Q: The target is a bacterial ketosteroid isomerase-like protein: MSTADVIRRYNDVFQLHDADALDALIAEDCVIENLDGRRTEGKAACVAWWRAIAENRDARFEIEDVFVSDDRAAIRWTYVYPGGSNRGVNLMRVRDGLIVEGLGYTKSS

The starting minibinder is: MEELREKVRRIAEGLKDPKKREAVRREIRRLVKEVGARPLHDAAEEVMPDESDVIKAQFEAMLMQNVPIGEFISLLRQ

A: The structures and binding effects are computed, not measured, and may be mistaken.

Q: The first round makes two changes to the binder, H41→K in helix 3 and S74→A in helix 5. What happens?

A: The pair is predicted to weaken binding. Neither position holds a steady contact before or after. Binder M62 loses its packing against target A52, but the cause is unclear. The starting design remains the reference.

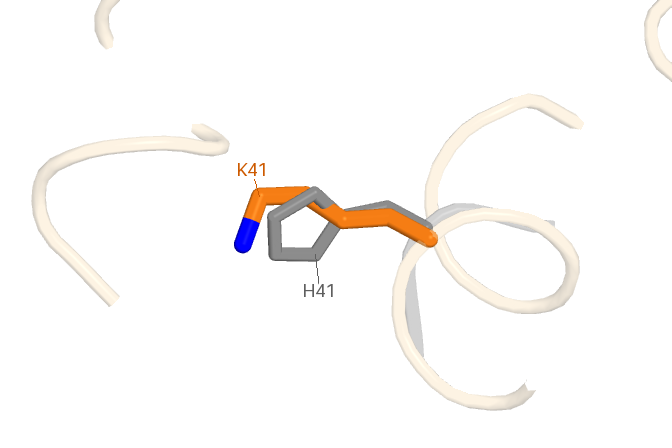
H41→K, with the old side chain gray and the new one orange; target residues, blue in these close-ups, are too distant to appear. Each close-up shows one of several predicted models, with close polar atoms joined by dashes; the description keeps to bonds found in a majority of the models.

Q: What about H41→K with A57→V and Q65→G?

A: Predicted affinity is much lower, and the binder has no reliable placement. In the reference, A57 in helix 4 rests against target W49, while the loop residue Q65 hydrogen-bonds to target N56 and the backbone of A52. Glycine cannot make those side-chain bonds, but no one change can be blamed.

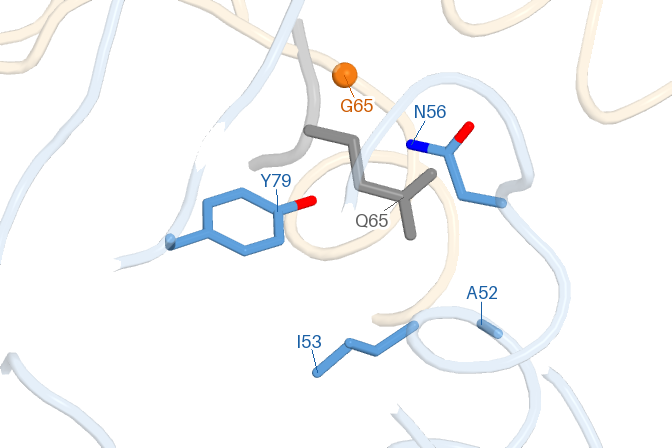
Q65→G overlaid on the reference pose, with target A52, I53, N56 and Y79.

Q: And R25→V, E60→L and A61→L?

A: These are predicted to be very damaging, leaving the pose uncertain. R25 in helix 2 forms a salt bridge with target E55, and E60 in helix 4 forms one with target R38. Hydrocarbon side chains can supply neither, and leucine may crowd target W49, where the small A61 sits.

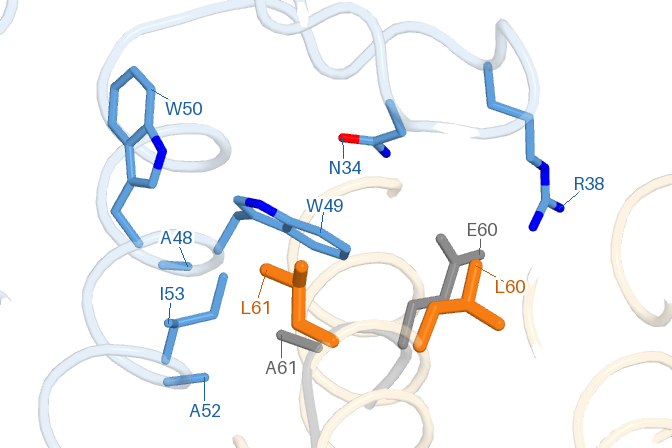
A61→L and E60→L overlaid on the reference pose, near target R38, A48, W49 and A52.

Q: How do R25→Q, Q65→E and L76→Y fare?

A: This is expected to be a far weaker binder, with no dependable pose. Glutamine lacks the charge that pairs R25 with target E55, and glutamate lacks Q65's hydrogen-bond donor. Tyrosine adds bulk in helix 5, where L76 lies against target D36 and R38.

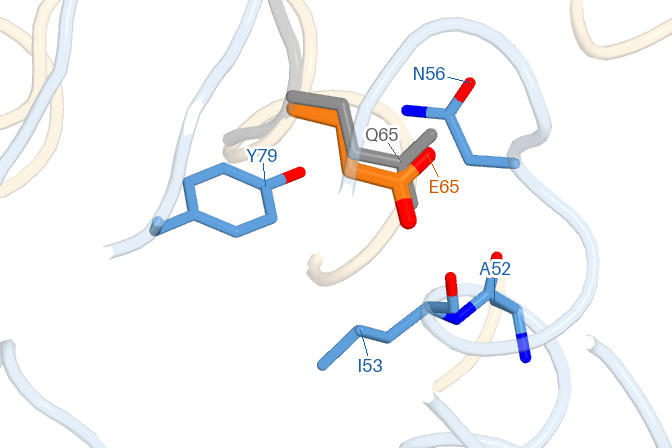
Q65→E beside target A52, I53, N56 and Y79.

Q: What do R21→Q and A57→G do?

A: They are predicted to destabilize the complex greatly, and its geometry becomes uncertain. Losing R21 in helix 2 removes a like charge near target R51, but also a salt bridge to target E55. Glycine gives up A57's contact with target W49 and may loosen the helix.

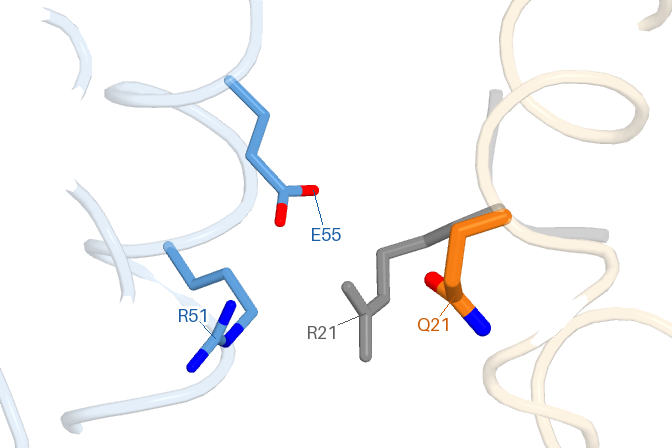
R21→Q beside target R51 and E55.

Q: Suppose V54→F comes with P68→Y?

A: Predicted affinity falls sharply, and no convincing pose emerges. V54 in helix 4 sits against target A44, and the loop residue P68 only grazes target Y81. The rings may be too large, or the loop may need proline's rigidity.

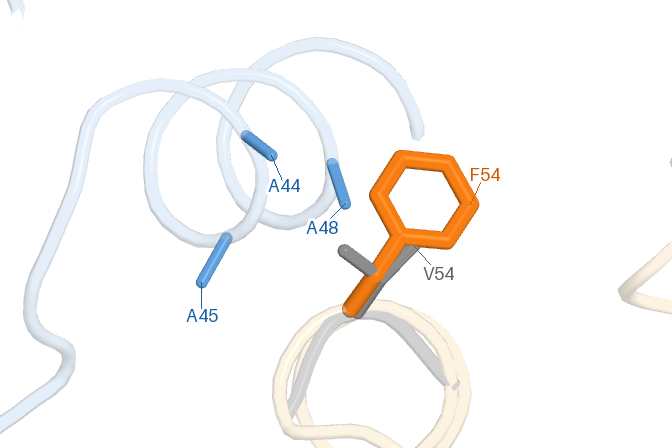
V54→F near target A44, A45 and A48.

Q: What about A57→V and Q65→G on their own?

A: Together they are predicted to strengthen binding, and this becomes the reference. Valine reaches target A45 and A48 as well as W49, plausibly filling that nonpolar patch better. Q65's hydrogen bonds disappear, but the backbones of binder V67 and I69 now bond to target Y81, perhaps because glycine lets the loop resettle. Binder E51 gains a salt bridge to target R38, while binder R25 loses its bridge to target E55.

The second round differed only by including H41→K, so lysine seems harmful in that setting.

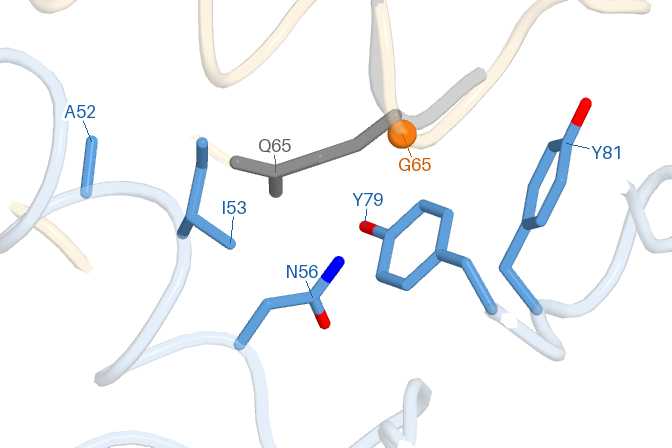
Q65→G with target A52, I53, N56, Y79 and Y81.

Q: From there, what of G14→A, P49→R and S74→A?

A: The trio is predicted to weaken binding. None of these positions, in helix 1, a loop and helix 5 respectively, contacts the target steadily. The effect may be indirect, as binder E51 and V67 lose their bonds to target R38 and Y81.

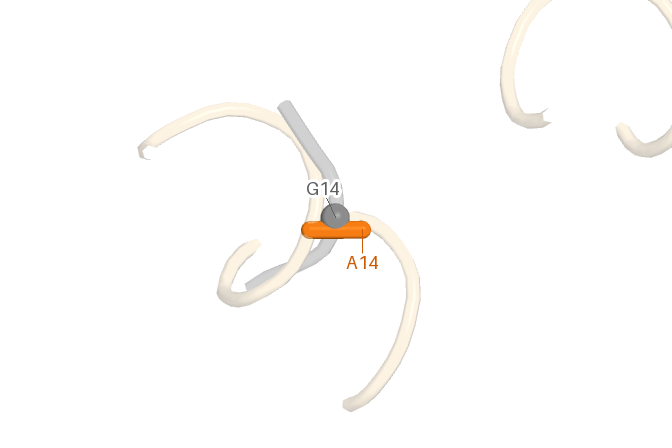
G14→A, with no target residue near enough to draw.

Q: How about R29→F and S52→N?

A: A much weaker binder is expected. Phenylalanine in helix 2 gives up R29's salt bridge to target D58 and finds no lasting partner. The loop asparagine hydrogen-bonds to the backbone of target E41, which serine only brushed. However, the pose shifts, and binder R25 and V67 lose their hydrogen bonds to target A52 and Y81.

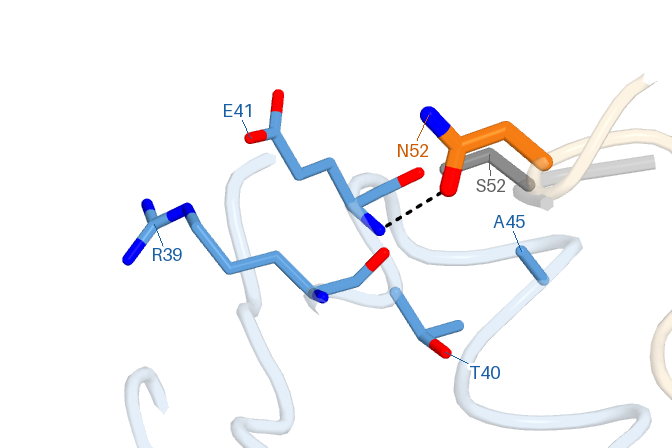
S52→N near target R39, T40, E41 and A45.

Q: And R21→Y with A61→F?

A: These are predicted to be highly damaging, with no trustworthy placement. Tyrosine cannot keep R21's salt bridge to target E55, and phenylalanine may not fit where alanine meets target W49.

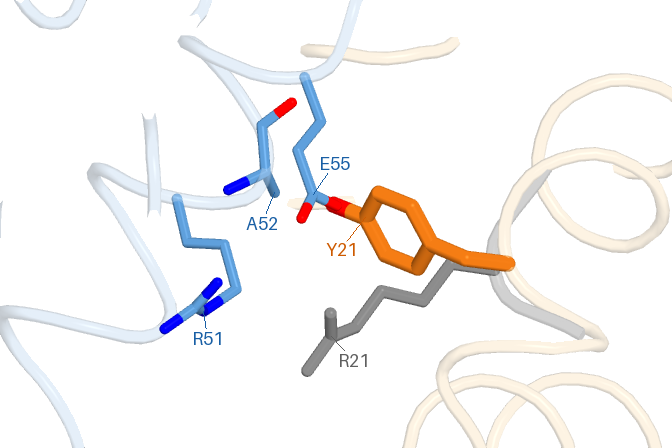
R21→Y overlaid on the reference pose, with target R51, A52 and E55.

Q: What follows from V54→W and L76→Q?

A: Predicted affinity is far lower, and the pose is unresolved. V54 nestles against target A44 and A48, where tryptophan, like phenylalanine earlier, may be too bulky. Glutamine also replaces the nonpolar surface that L76 presents to target D36 and R38.

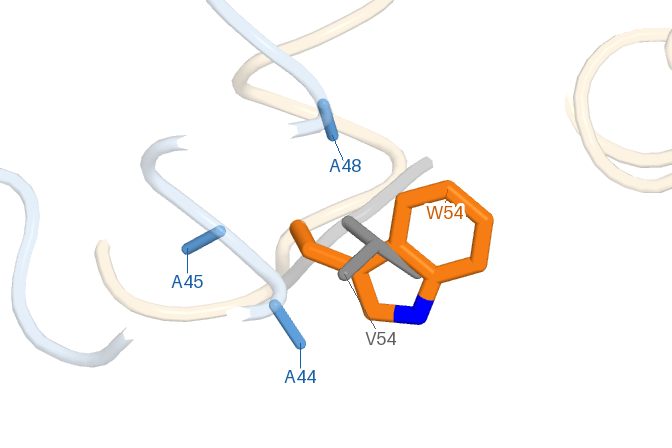
V54→W overlaid on the reference pose, with target A44, A45 and A48.

Q: What about G14→A, H41→K and P49→R?

A: This set is predicted to be advantageous and becomes the reference. None of the three makes a steady target contact, though binder M64 now lies against target Y79. Binder E51 and V67 lose the same bonds as in the eighth round, so contacts explain little here. That round had S74→A instead of H41→K. Lysine's effect apparently depends on its companions.

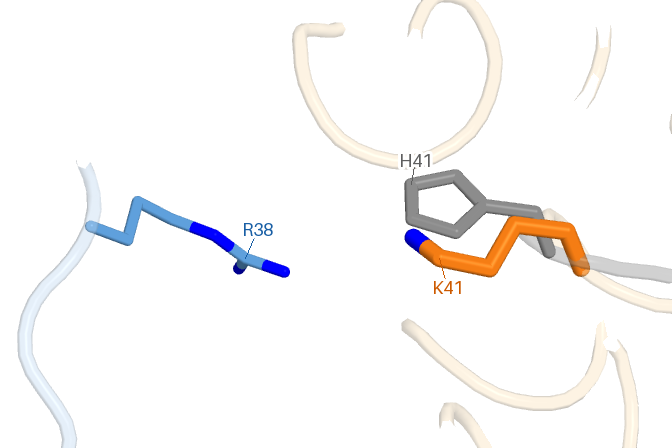
H41→K with target R38.

Q: How do D53→E, V57→L and Q58→G fare in helix 4?

A: They are predicted to destabilize the complex severely, leaving no clear pose. D53 only skims target A45. Leucine may overfill valine's place against target A45, A48 and W49, while glycine removes Q58's contact with target A48.

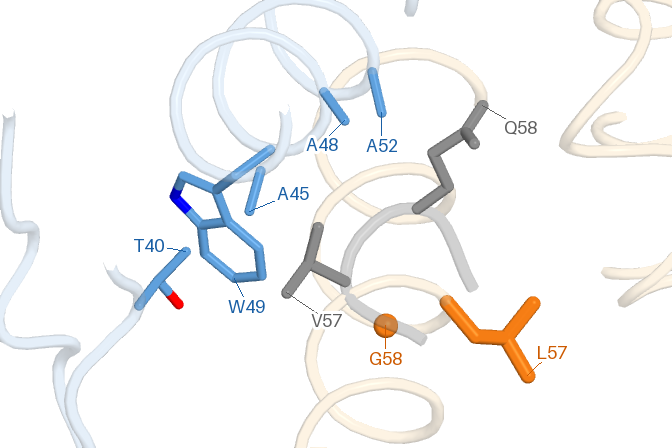
V57→L and Q58→G overlaid on the reference pose, near target A45, A48, W49 and A52.

Q: And R21→L, D53→E and A61→R?

A: Binding is predicted to weaken greatly, and the placement is unreliable. Leucine forfeits the salt bridge to target E55. Arginine puts a long, charged side chain where alanine meets target W49, probably a poor fit. The share due to D53→E is unknown.

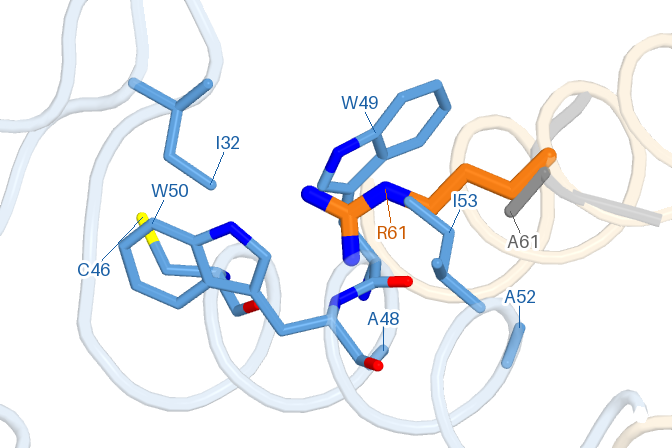
A61→R overlaid on the reference pose, near target A48, W49, A52 and I53.

Q: What about E22→D, R29→S and Q58→R?

A: This is expected to be a much weaker binder, again without a settled pose. E22 in helix 2 has only a glancing contact with target E55. Serine cannot replace R29's salt bridge to target D58, and arginine may sit poorly against target A48.

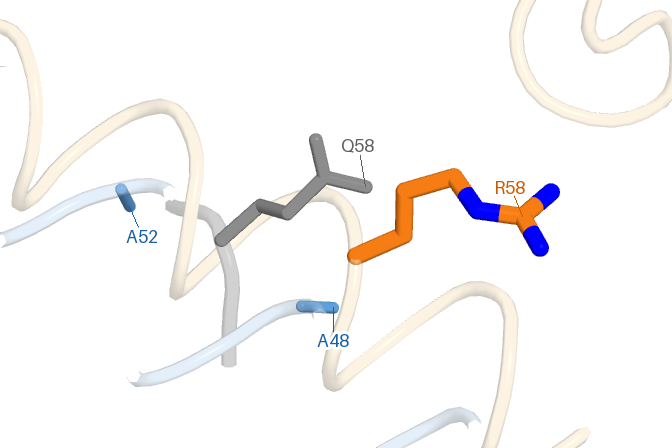
Q58→R beside target A48 and A52.

Q: What do V57→A, E60→L and L76→G do?

A: Predicted affinity drops steeply. Alanine keeps target W49 but no longer reaches A45 or A48. Leucine trades the salt bridge with target R38 for contact with W49, and glycine leaves little touching target D36. Binder K41 also comes close to target R38, a potentially repulsive pairing.

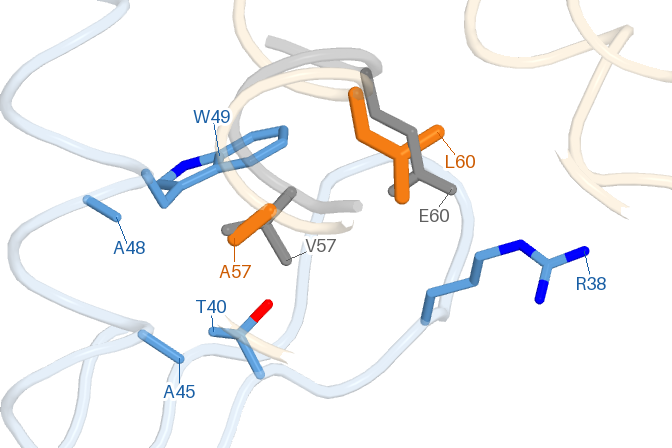
V57→A and E60→L with target R38, T40, A45, A48 and W49.

Q: Which design comes out best overall?

A: The twelfth round's design, carrying G14→A, H41→K, P49→R, A57→V and Q65→G. Its predicted affinity is far higher than the start's, and its interface is modelled with confidence.

Its sequence is: MEELREKVRRIAEALKDPKKREAVRREIRRLVKEVGARPLKDAAEEVMRDESDVIKVQFEAMLMGNVPIGEFISLLRQ

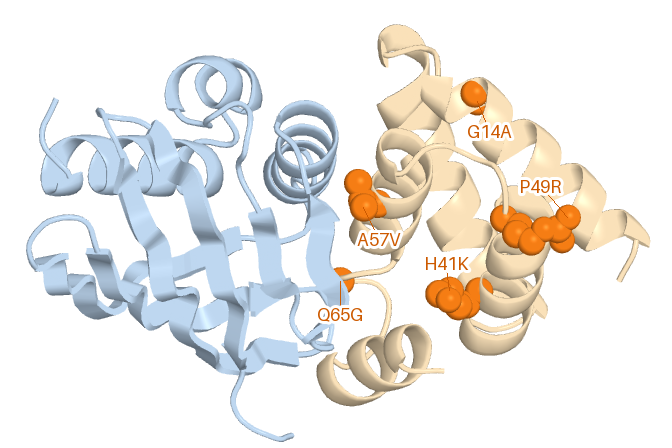
The final complex, with the target pale blue, the binder pale orange and the changed side chains as orange spheres.

Q: What does this target want from a binder?

A: The predictions favor compact nonpolar side chains at binder positions 54, 57 and 61, against target A44, A45, A48 and W49, with Q58 alongside. Around them, they favor complementary charges: binder R21 and R25 with target E55, binder R29 with target D58, and binder E60 with target R38.

Glycine at binder position 65 is favored in company with V57. Nearby, binder M64 lies against target I53 and Y79, and the backbone of binder I69 bonds to target Y81. Binder I69, I73 and L76 offer nonpolar surfaces to target N86, L35 and D36, respectively.

The predictions argue against bulky residues at binder positions 54 and 61, glycine at 57 or 58, and removing those charges. Since every round combined changes, these preferences are inferences about individual positions.